# Fitting a minibinder to oxaloacetate decarboxylase

A surface made largely of loops poses a chemical problem: its exposed backbone groups need new partners when water is displaced, while its rings need close packing. This site on a betaproteobacterial oxaloacetate decarboxylase offered both, mixing glycines with prolines, histidines and a tryptophan.

Target sequence: MQRLALVESWDLTRAHTMTRPRSASDYPAHDTQQACAIREVLTDSICHTPATVFDAVSARIATEVGFRTGILAGSIASHVQLAAPDWIVLTLSELAQCVRTICRASPISLVVDADHGFGNPLNVVRTVEELEHAGAQGITIEDTALPAAFGSHGKEFLISRAEAKAKMRAALHARSKPQTVIVGRTSCLRIEGLEETIYRLQSFEQCGVDALMVIGLQDESQLAAIARATELPLFCGPVPASLNAERLAAHRVRWRITGHHAYAIAMQALYQAYAELHKRGSTADYTLAQASATDLQRWMRGESFAHMQQAFMQDSQGEAA

Starting binder: MLTPEERYDRINRRALASDNEYLRDAVQEFLISGNYLGASEEQEAEALRDRYGLSDEEIAEVF

In silico complex, binder last:
């Protein structure tokens, strides 16, 4: 029934409709629900958990499972694009390319970890322009001094209050689409403590960011103090088990990033498959289950491409001798 | 004495075996970031405590 409505609303034999980027409006029967943009998350009453996504295929799988929002973490982007640690060796252009491939292939509402904005506040302007153009619907900018100094071994330092505020203002200036969510992220809690964290979050809020993100929450008393001192929706990273989804939501947390275990699982599975092939010289008798051909075809948009092939190429088949 | 690589593998295995979701997620972020590379064991413990918020008991569980 739903597929019949989709077919009737679009004439797939019209080639000029196939040259435009696909959008939610290209699928009217499937699209009666408003796409969840990260904007819907901001006004919801529950705490959402995104899928970690890192390429077009992972985003399609996450969408099929039911995830409406995804997170492209800076560390995962560095791993996938460069096979490199999270030391700010990834360029903005490489990050934007990863965003573009994800957003072109999936309707997932993507939030992108843009680190410190790849430089000073002028670089933040460029970062927001590039990532928004690539299709990001949310962008986090943080007040960490990056790249880290040699020998710091993961110790973090903050930029000044003034520069952090300038970066938030720069991000908001650069936004050209009103739906793009700008997230003011602070690492301050474990560096300078709760009072400074509240000051910085209030400063970001006064700049007009859409959401606030706090890293390093240890207990509910910290969260409650932050929530009382601010009005915007809150995002967080990993939190202690005492801060379950219900308690997070009660303090206006709307989005919680978890560990990127799915990525680590996929990498281990790849290693095991290669090790078995290398040891045996044969593809027989793999120990891990494989995705079915039907699943792979579905994730690769096989039916859609086959339909487009018929729509645009069928007439040329009668010409050969 | 464990090599650094053997120590990181032990930390990861112990974290994954834990019922504590926060411990698993924090250790994973620590290891995925690569910020432990070139660090002493003491610096690793300091990072887990100060940046990732693990308690002394949680650190002892994985070390």
């Amino acid at each position: 029934m739903q597929r019949l409505a989709l077919v009737e609303s679009w004439d797939l034999t019209r080639a000029h409709t196939m040259t435009r980027p696909r959008s939610a409006s290209d699928y009217p029967a499937h699209d009666t629900q408003q796409a969840c943009a990260i904007r819907e998350v901001l006004t919801d009453s529950i705490c959402h958990t995104p899928a970690t996504v890192f390429d077009a295929v992972s985003a399609r799988i996450a969408t099929e499972v039911g995830f409406r929002t995804g997170i492209l973490a800076g560390s995962i982007a560095s791993h996938v694009q460069l096979a490199a640690p999270d030391w700010i060796v990834l360029t903005l252009s490489e990050l934007a390319q990863c965003v573009r491939t994800i957003c072109r292939a999936s309707p997932i509402s993507l939030v992108v970890d843009a680190d410190h904005g790849f430089g000073n506040p002028l670089n933040v302007v460029r970062t927001v322009e590039e990532l928004e153009h690539a299709g990001a619907q949310g962008i986090t900018i943080e007040d960490t001094a990056l790249p880290a100094a040699f020998g710091s071994h993961g110790k973090e330092f903050l930029i000044s209050r003034a520069e952090a505020k300038a970066k938030m203002r720069a991000a908001l200036h650069a936004r050209s689409k009103p739906q793009t969510v700008i997230v003011g992220r602070t690492s301050c809690l474990r560096i300078e403590g709760l009072e400074e964290t509240i000051y910085r979050l209030q400063s970001f809020e006064q700049c007009g960011v859409d959401a606030l993100m706090v890293i390093g929450l240890q207990d509910e008393s910290q969260l409650a103090a932050i929530a009382r001192a601010t009005e915007l929706p809150l995002f967080c990273g990993p939190v202690p088990a005492s801060l379950n989804a219900e308690r997070l939501a009660a303090h206006r947390v709307r989005w919680r990033i978890t560990g990127h275990h799915a990525y680590a699982i996929a990498m281990q599975a790849l290693y095991q498959a290669y090790a078995e092939l290398h040891k045996r010289g044969s593809t027989a008798d793999y120990t891990l289950a494989q995705a079915s051909a039907t699943d792979l075809q579905r994730w690769m948009r096989g039916e859609s491409f086959a339909h487009m092939q018929q729509a645009f190429m069928q007439d040329s088949q009668g010409e050969a001798a | 004495m464990l090599t650094p690589e053997e120590r990181y593998d032990r930390i990861n295995r112990r974290a994954l075996a834990s019922d504590n979701e926060y411990l698993r997620d924090a250790v994973q972020e620590f290891l995925i970031s690569g910020n432990y590379l070139g660090a002493s064991e003491e610096q690793e413990a300091e990072a887990l405590r100060d940046r990732y918020g693990l308690s002394d008991e949680e650190i002892a569980e994985v070390f």

All structures and binding outcomes here were computed, with no experimental measurements behind them.

The binder had 63 residues, so every higher residue number below belongs to the target. Its second helix lay against Pro238–Pro240, Gly259–His261, Ile76 and His79, while the following loop and third helix reached Trp87, His153, Gly154 and Glu156. Each variant was compared with the parent sequence, the best design up to that point, and only improvements were carried forward.

## G38L and D50N

Binder Gly38, in the loop, grazed target His153, and Asp50, in helix 3, grazed Arg190. Under these replacements, predicted affinity moved downward. No reliable pose emerged, so contacts could not explain the loss.

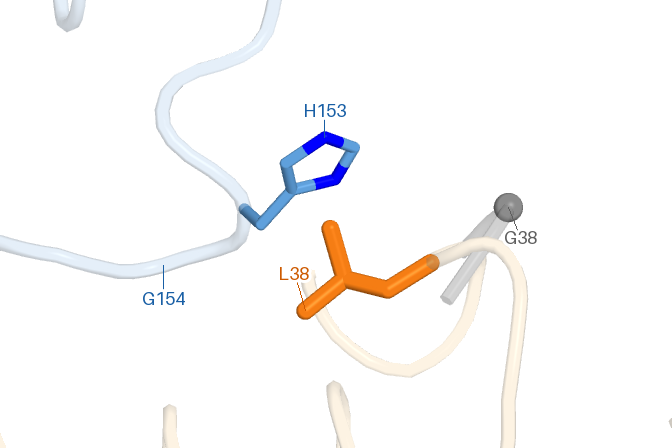
G38L near target His153 and Gly154, with the old side chain gray, the new one orange and target residues blue. Dashes in these pictures mark polar contacts in a single prediction; only those that persist from model to model count as bonds in the text.

## Q28N and N35L

Gln28, in helix 2, packed against and hydrogen-bonded to target His260 and His261. Loop residue Asn35 hydrogen-bonded to Trp87 and rested on Gly154. The pair improved predicted affinity for the target and was kept.

Asn28 retained the bond to the His260 backbone and extended its packing to Gly259, though it no longer bonded to His261. Leu35 made only glancing contacts, but the backbone of binder Gly34 gained a bond to Trp87. The shorter amide may have fitted the target backbone more snugly, although neither replacement was tested alone.

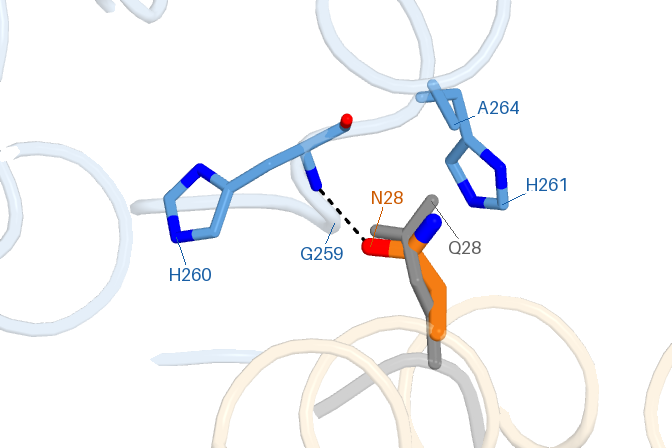
Q28N beside target Gly259, His260, His261 and Ala264.

## D25H and N28Y

Asp25, in helix 2, hydrogen-bonded to target His261 and the Gly259 backbone, while Asn28 bonded to the His260 backbone. Introduced into the binder, these replacements gave a predicted affinity that was severely compromised. The complex could not be modelled with confidence. Bulky rings plausibly did not fit where short polar groups had approached the target's main chain.

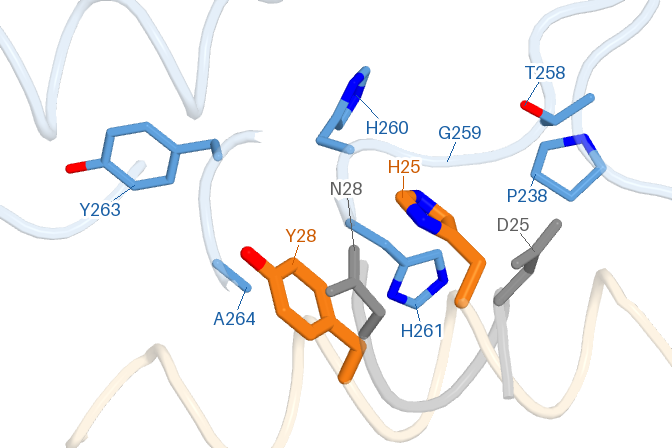
D25H and N28Y near target Pro238 and Thr258–His261.

## D25E, I32F, L35Y and Q43L

Along helix 2 from Asp25 and its hydrogen bonds, Ile32 nestled against target Ile76 and His79. Leu35 skimmed Trp87 and nearby loop residues, and Gln43, in helix 3, leaned on His153. Against the parent sequence, this variant was predicted to be far worse. It had no dependable pose. Lengthening Asp25 could have displaced its carboxylate, and phenylalanine could have crowded position 32, but the effects were inseparable.

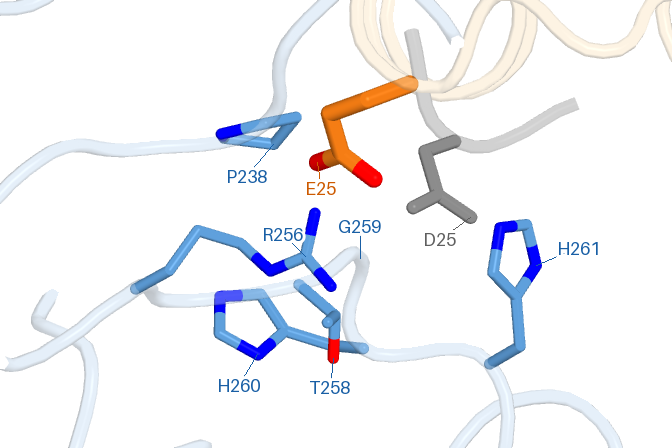
D25E near target Pro238, Arg256 and Thr258–His261.

## D25T and L35H

Asp25 also packed against target Pro238, Thr258 and Gly259, whereas Leu35 only brushed the surface. With both replaced, computed affinity fell steeply, and the binder's placement became uncertain. Threonine is branched and uncharged, and probably could not reproduce the aspartate's bonds, though His35 may have contributed.

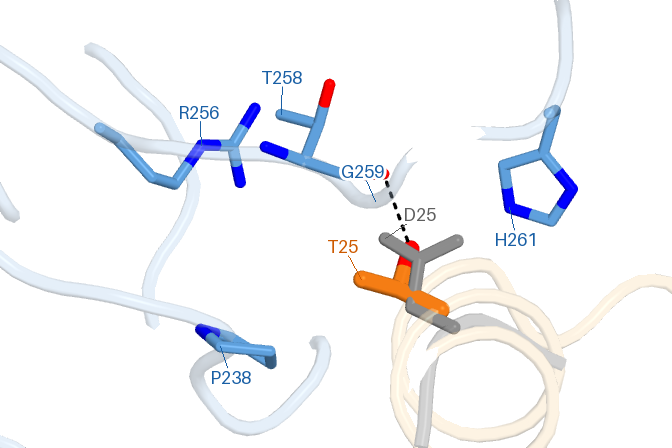
D25T beside target Pro238, Thr258, Gly259 and His261.

## Y22F and Y36H

Tyr22, in helix 2, covered target Pro238, Val239 and Pro240; loop residue Tyr36 had no lasting target contact. These replacements improved modelled affinity and entered the parent sequence.

Phe22 covered the same patch, His36 stayed off the target, and the Gly34 bond to Trp87 disappeared. The hydroxyl at position 22 thus seemed dispensable against these nonpolar side chains, but the contacts did not explain the gain or assign it to either replacement.

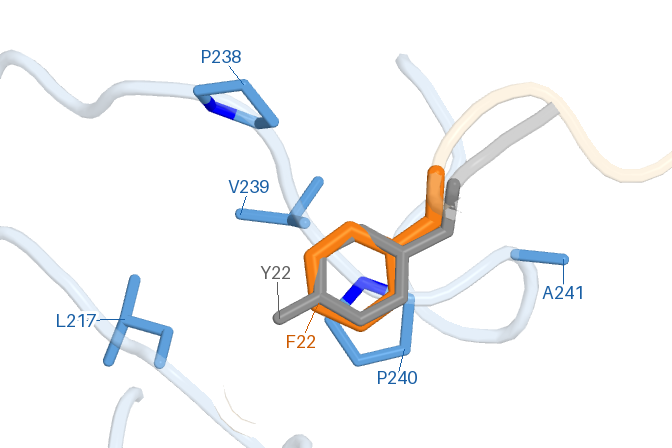
Y22F against target Pro238, Val239 and Pro240.

## F22L, N28L, G38L and D50W

Phe22 lay on the target's proline patch, Asn28 bonded to the His260 backbone, and Gly38 and Asp50 lightly touched His153 and Arg190, respectively. Together, the replacements gave an expected affinity that was compromised.

Leu22 kept the patch. Leu28 packed against His260, His261 and Ala264, Leu38 against Trp87 and Gly154, and Trp50 against Gly154 and Lys155. However, position 28 lost its hydrogen bond and Asp25 left Thr258. Binder Glu29 left Pro238, bonding to Ser75 but approaching the similarly charged Asp86. The added nonpolar contact apparently could not repay these costs.

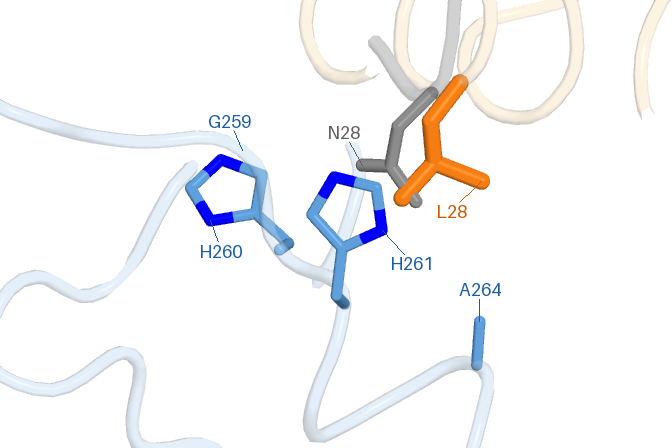
N28L beside target Gly259, His260, His261 and Ala264.

## L16N and I32V

Leu16, in helix 1, grazed target His261, and Ile32 packed against Ile76 and His79. Relative to the parent sequence, predicted binding was worse.

Asn16 still grazed His261. Val32 kept its packing and backbone hydrogen bond with His79 but no longer reached Ile76. Losing that hydrophobic contact, for want of one carbon, was the likelier cause.

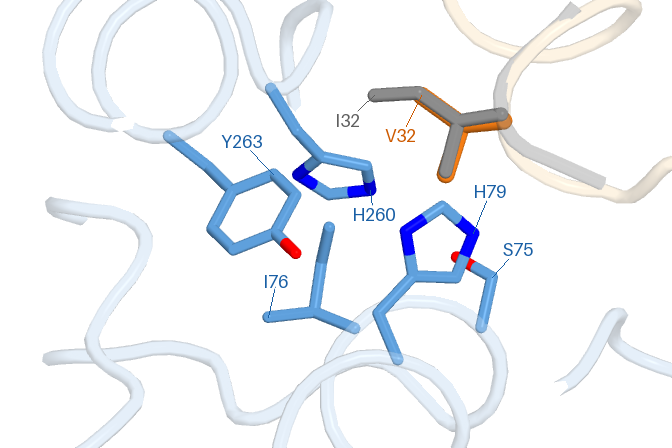
I32V near target Ile76, His79 and Tyr263.

## F22D, R24V, E29R and Q43R

In helix 2, Phe22 and Glu29 both rested on target Pro238, and Arg24 brushed His261; Gln43 lay against His153. Under these replacements, predicted affinity moved sharply downward. No trustworthy pose was found. A carboxylate facing the nonpolar proline patch was one plausible cause among several changes of charge.

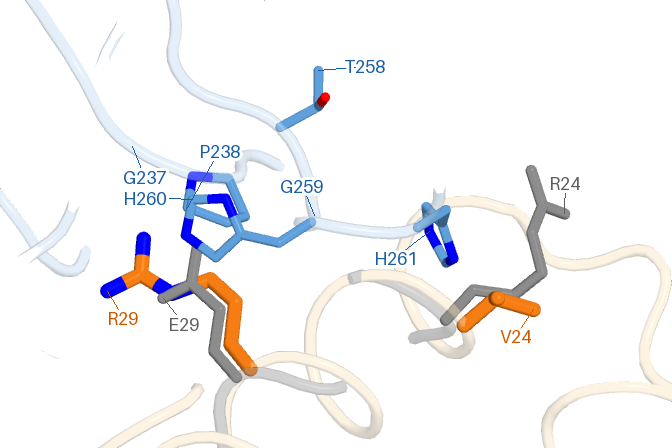
E29R and R24V near target Pro238 and Thr258–His261.

## E21Y, E29T, S33I and G53E

In helix 2, Glu21 formed a salt bridge with target Arg256, Glu29 touched Pro238, and Ser33 bonded backbone to backbone with Asp86. Loop residue Gly53 skimmed Arg190 and Gln218. This set greatly weakened predicted affinity for the target. Tyrosine could not preserve the salt bridge, but without a reliable pose the cause remained open.

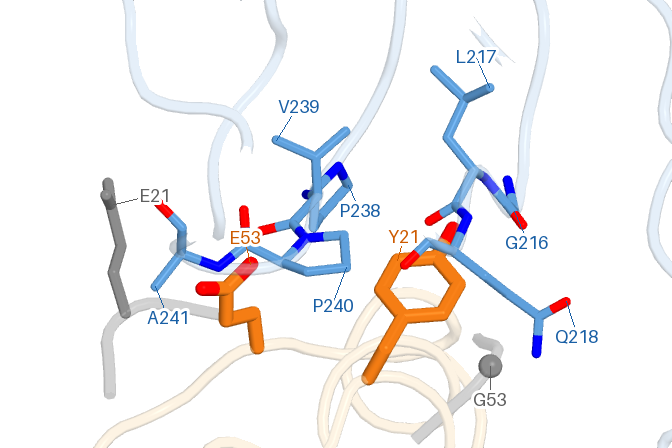
E21Y and G53E, laid onto the parent's pose, near target Gln218 and Pro238–Pro240.

## A26V, L35D, A39L and Q43E

Ala26, in helix 2, had no steady partner. In the loop, Leu35 and Ala39 by now only grazed target Gly154 and His153, respectively, while Gln43 packed against His153. Introduced together, the replacements gave an improved computed affinity, and all were carried forward.

Leu39 packed against His153 and Gly154, Glu43 added a hydrogen bond to His153, and binder Arg51 regained its original bond to the Gly154 backbone. Val26 brushed Pro238, and Asp35 made no stable contact. A firmer hold on the His153 loop probably accounted for the gain, since histidine offers both a flat face for packing and ring nitrogens for hydrogen bonding.

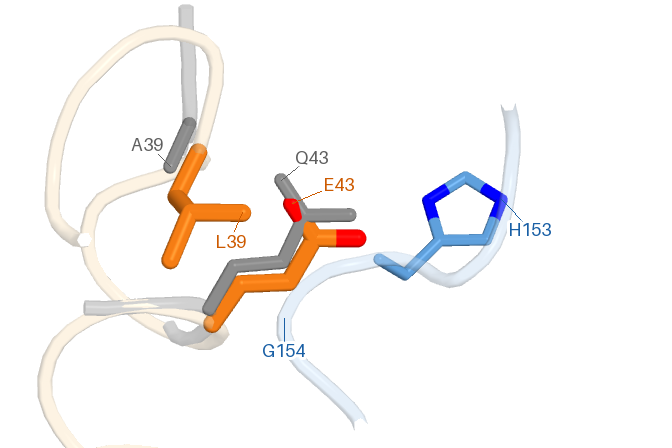
A39L and Q43E beside target His153 and Gly154.

## I32P, L37E, E43S and R51E

Ile32 contacted target Ile76 and His79, and loop residue Leu37 lay on Trp87. In helix 3, Glu43 bonded to His153 and Arg51 formed a salt bridge with Glu156. Compared with the parent sequence, the variant was predicted to bind far worse. Its position on the target was unresolved. Proline may have distorted helix 2, Glu37 would have put charge against an indole ring, and Glu51 could have repelled Glu156.

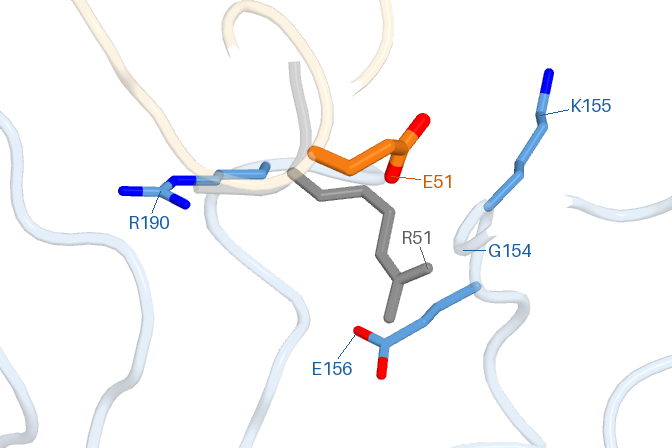
R51E near target Gly154, Lys155, Glu156 and Arg190.

## I32S and L37Y

Ile32 supplied nonpolar contact with target Ile76 and His79, as Leu37 did with Trp87. Under this pair, expected affinity declined.

Tyr37 still rested on Trp87, whereas Ser32 kept only the backbone bond to His79. As with valine, the loss pointed to a need for hydrophobic reach at position 32.

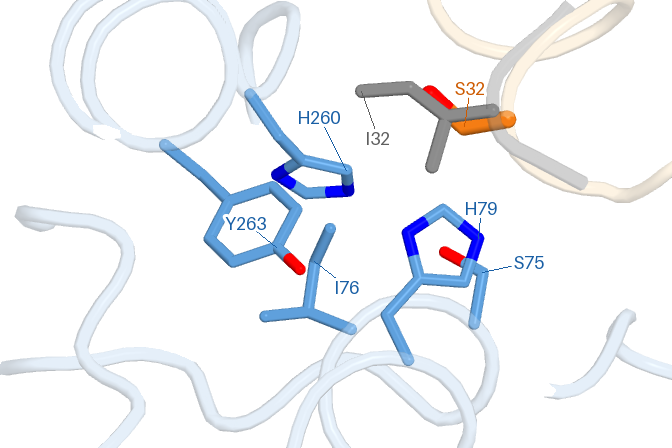
I32S near target Ile76, His79 and Tyr263.

## F22H, D25G, L39S and E43L

Phe22 covered the target's proline patch, Asp25 bonded to Gly259 and His261, and Leu39 and Glu43 held His153. These replacements weakened predicted affinity substantially.

His22 and Leu43 maintained their packing, but the hydrogen bonds from positions 25 and 43 vanished, and Ser39 lost steady contact. Asn28 also left Gly259, and Arg51 lost its bond to Gly154. Loosening both regions at once probably explained the size of the drop.

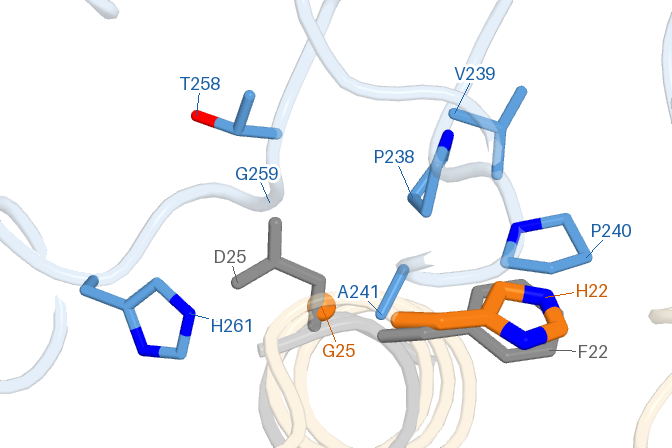
F22H and D25G near target Pro238–Pro240, Gly259 and His261.

## The resulting design

The best design combined Y22F, A26V, Q28N, N35D, Y36H, A39L and Q43E. It was predicted to bind far better than the starting binder, with a confidently modelled interface.

Final sequence: MLTPEERYDRINRRALASDNEFLRDVVNEFLISGDHLGLSEEEEAEALRDRYGLSDEEIAEVF

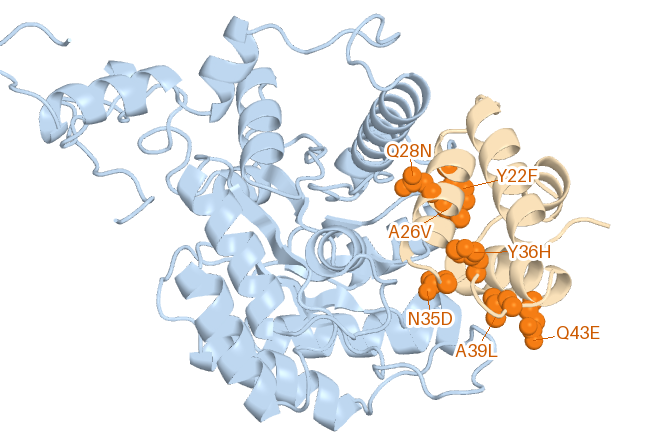
The final complex, with the target pale blue, the binder pale orange and side chains that differ from the start as orange spheres.

## What the predictions favored

Because replacements came in groups, preferences at single positions were inferences. On binder helix 2, the predictions favored phenylalanine at 22 over the target's proline patch, short polar Asp25 and Asn28 against Gly259–His261, and isoleucine at 32 to reach Ile76. Beyond that helix, they favored Leu39 and Glu43 around His153. The best design also preserved Leu37 on Trp87, the Ser33 backbone bond to Asp86, and salt bridges from Glu21 to Arg256 and Arg51 to Glu156.

Every variant that replaced Asp25 was predicted to be far worse. The predictions also disfavored variants that shortened Ile32, put leucine or tyrosine at 28, placed charge against nonpolar patches, or removed a salt bridge. Extra hydrophobic contact was favored when the hydrogen bonds to the target's backbone stayed intact.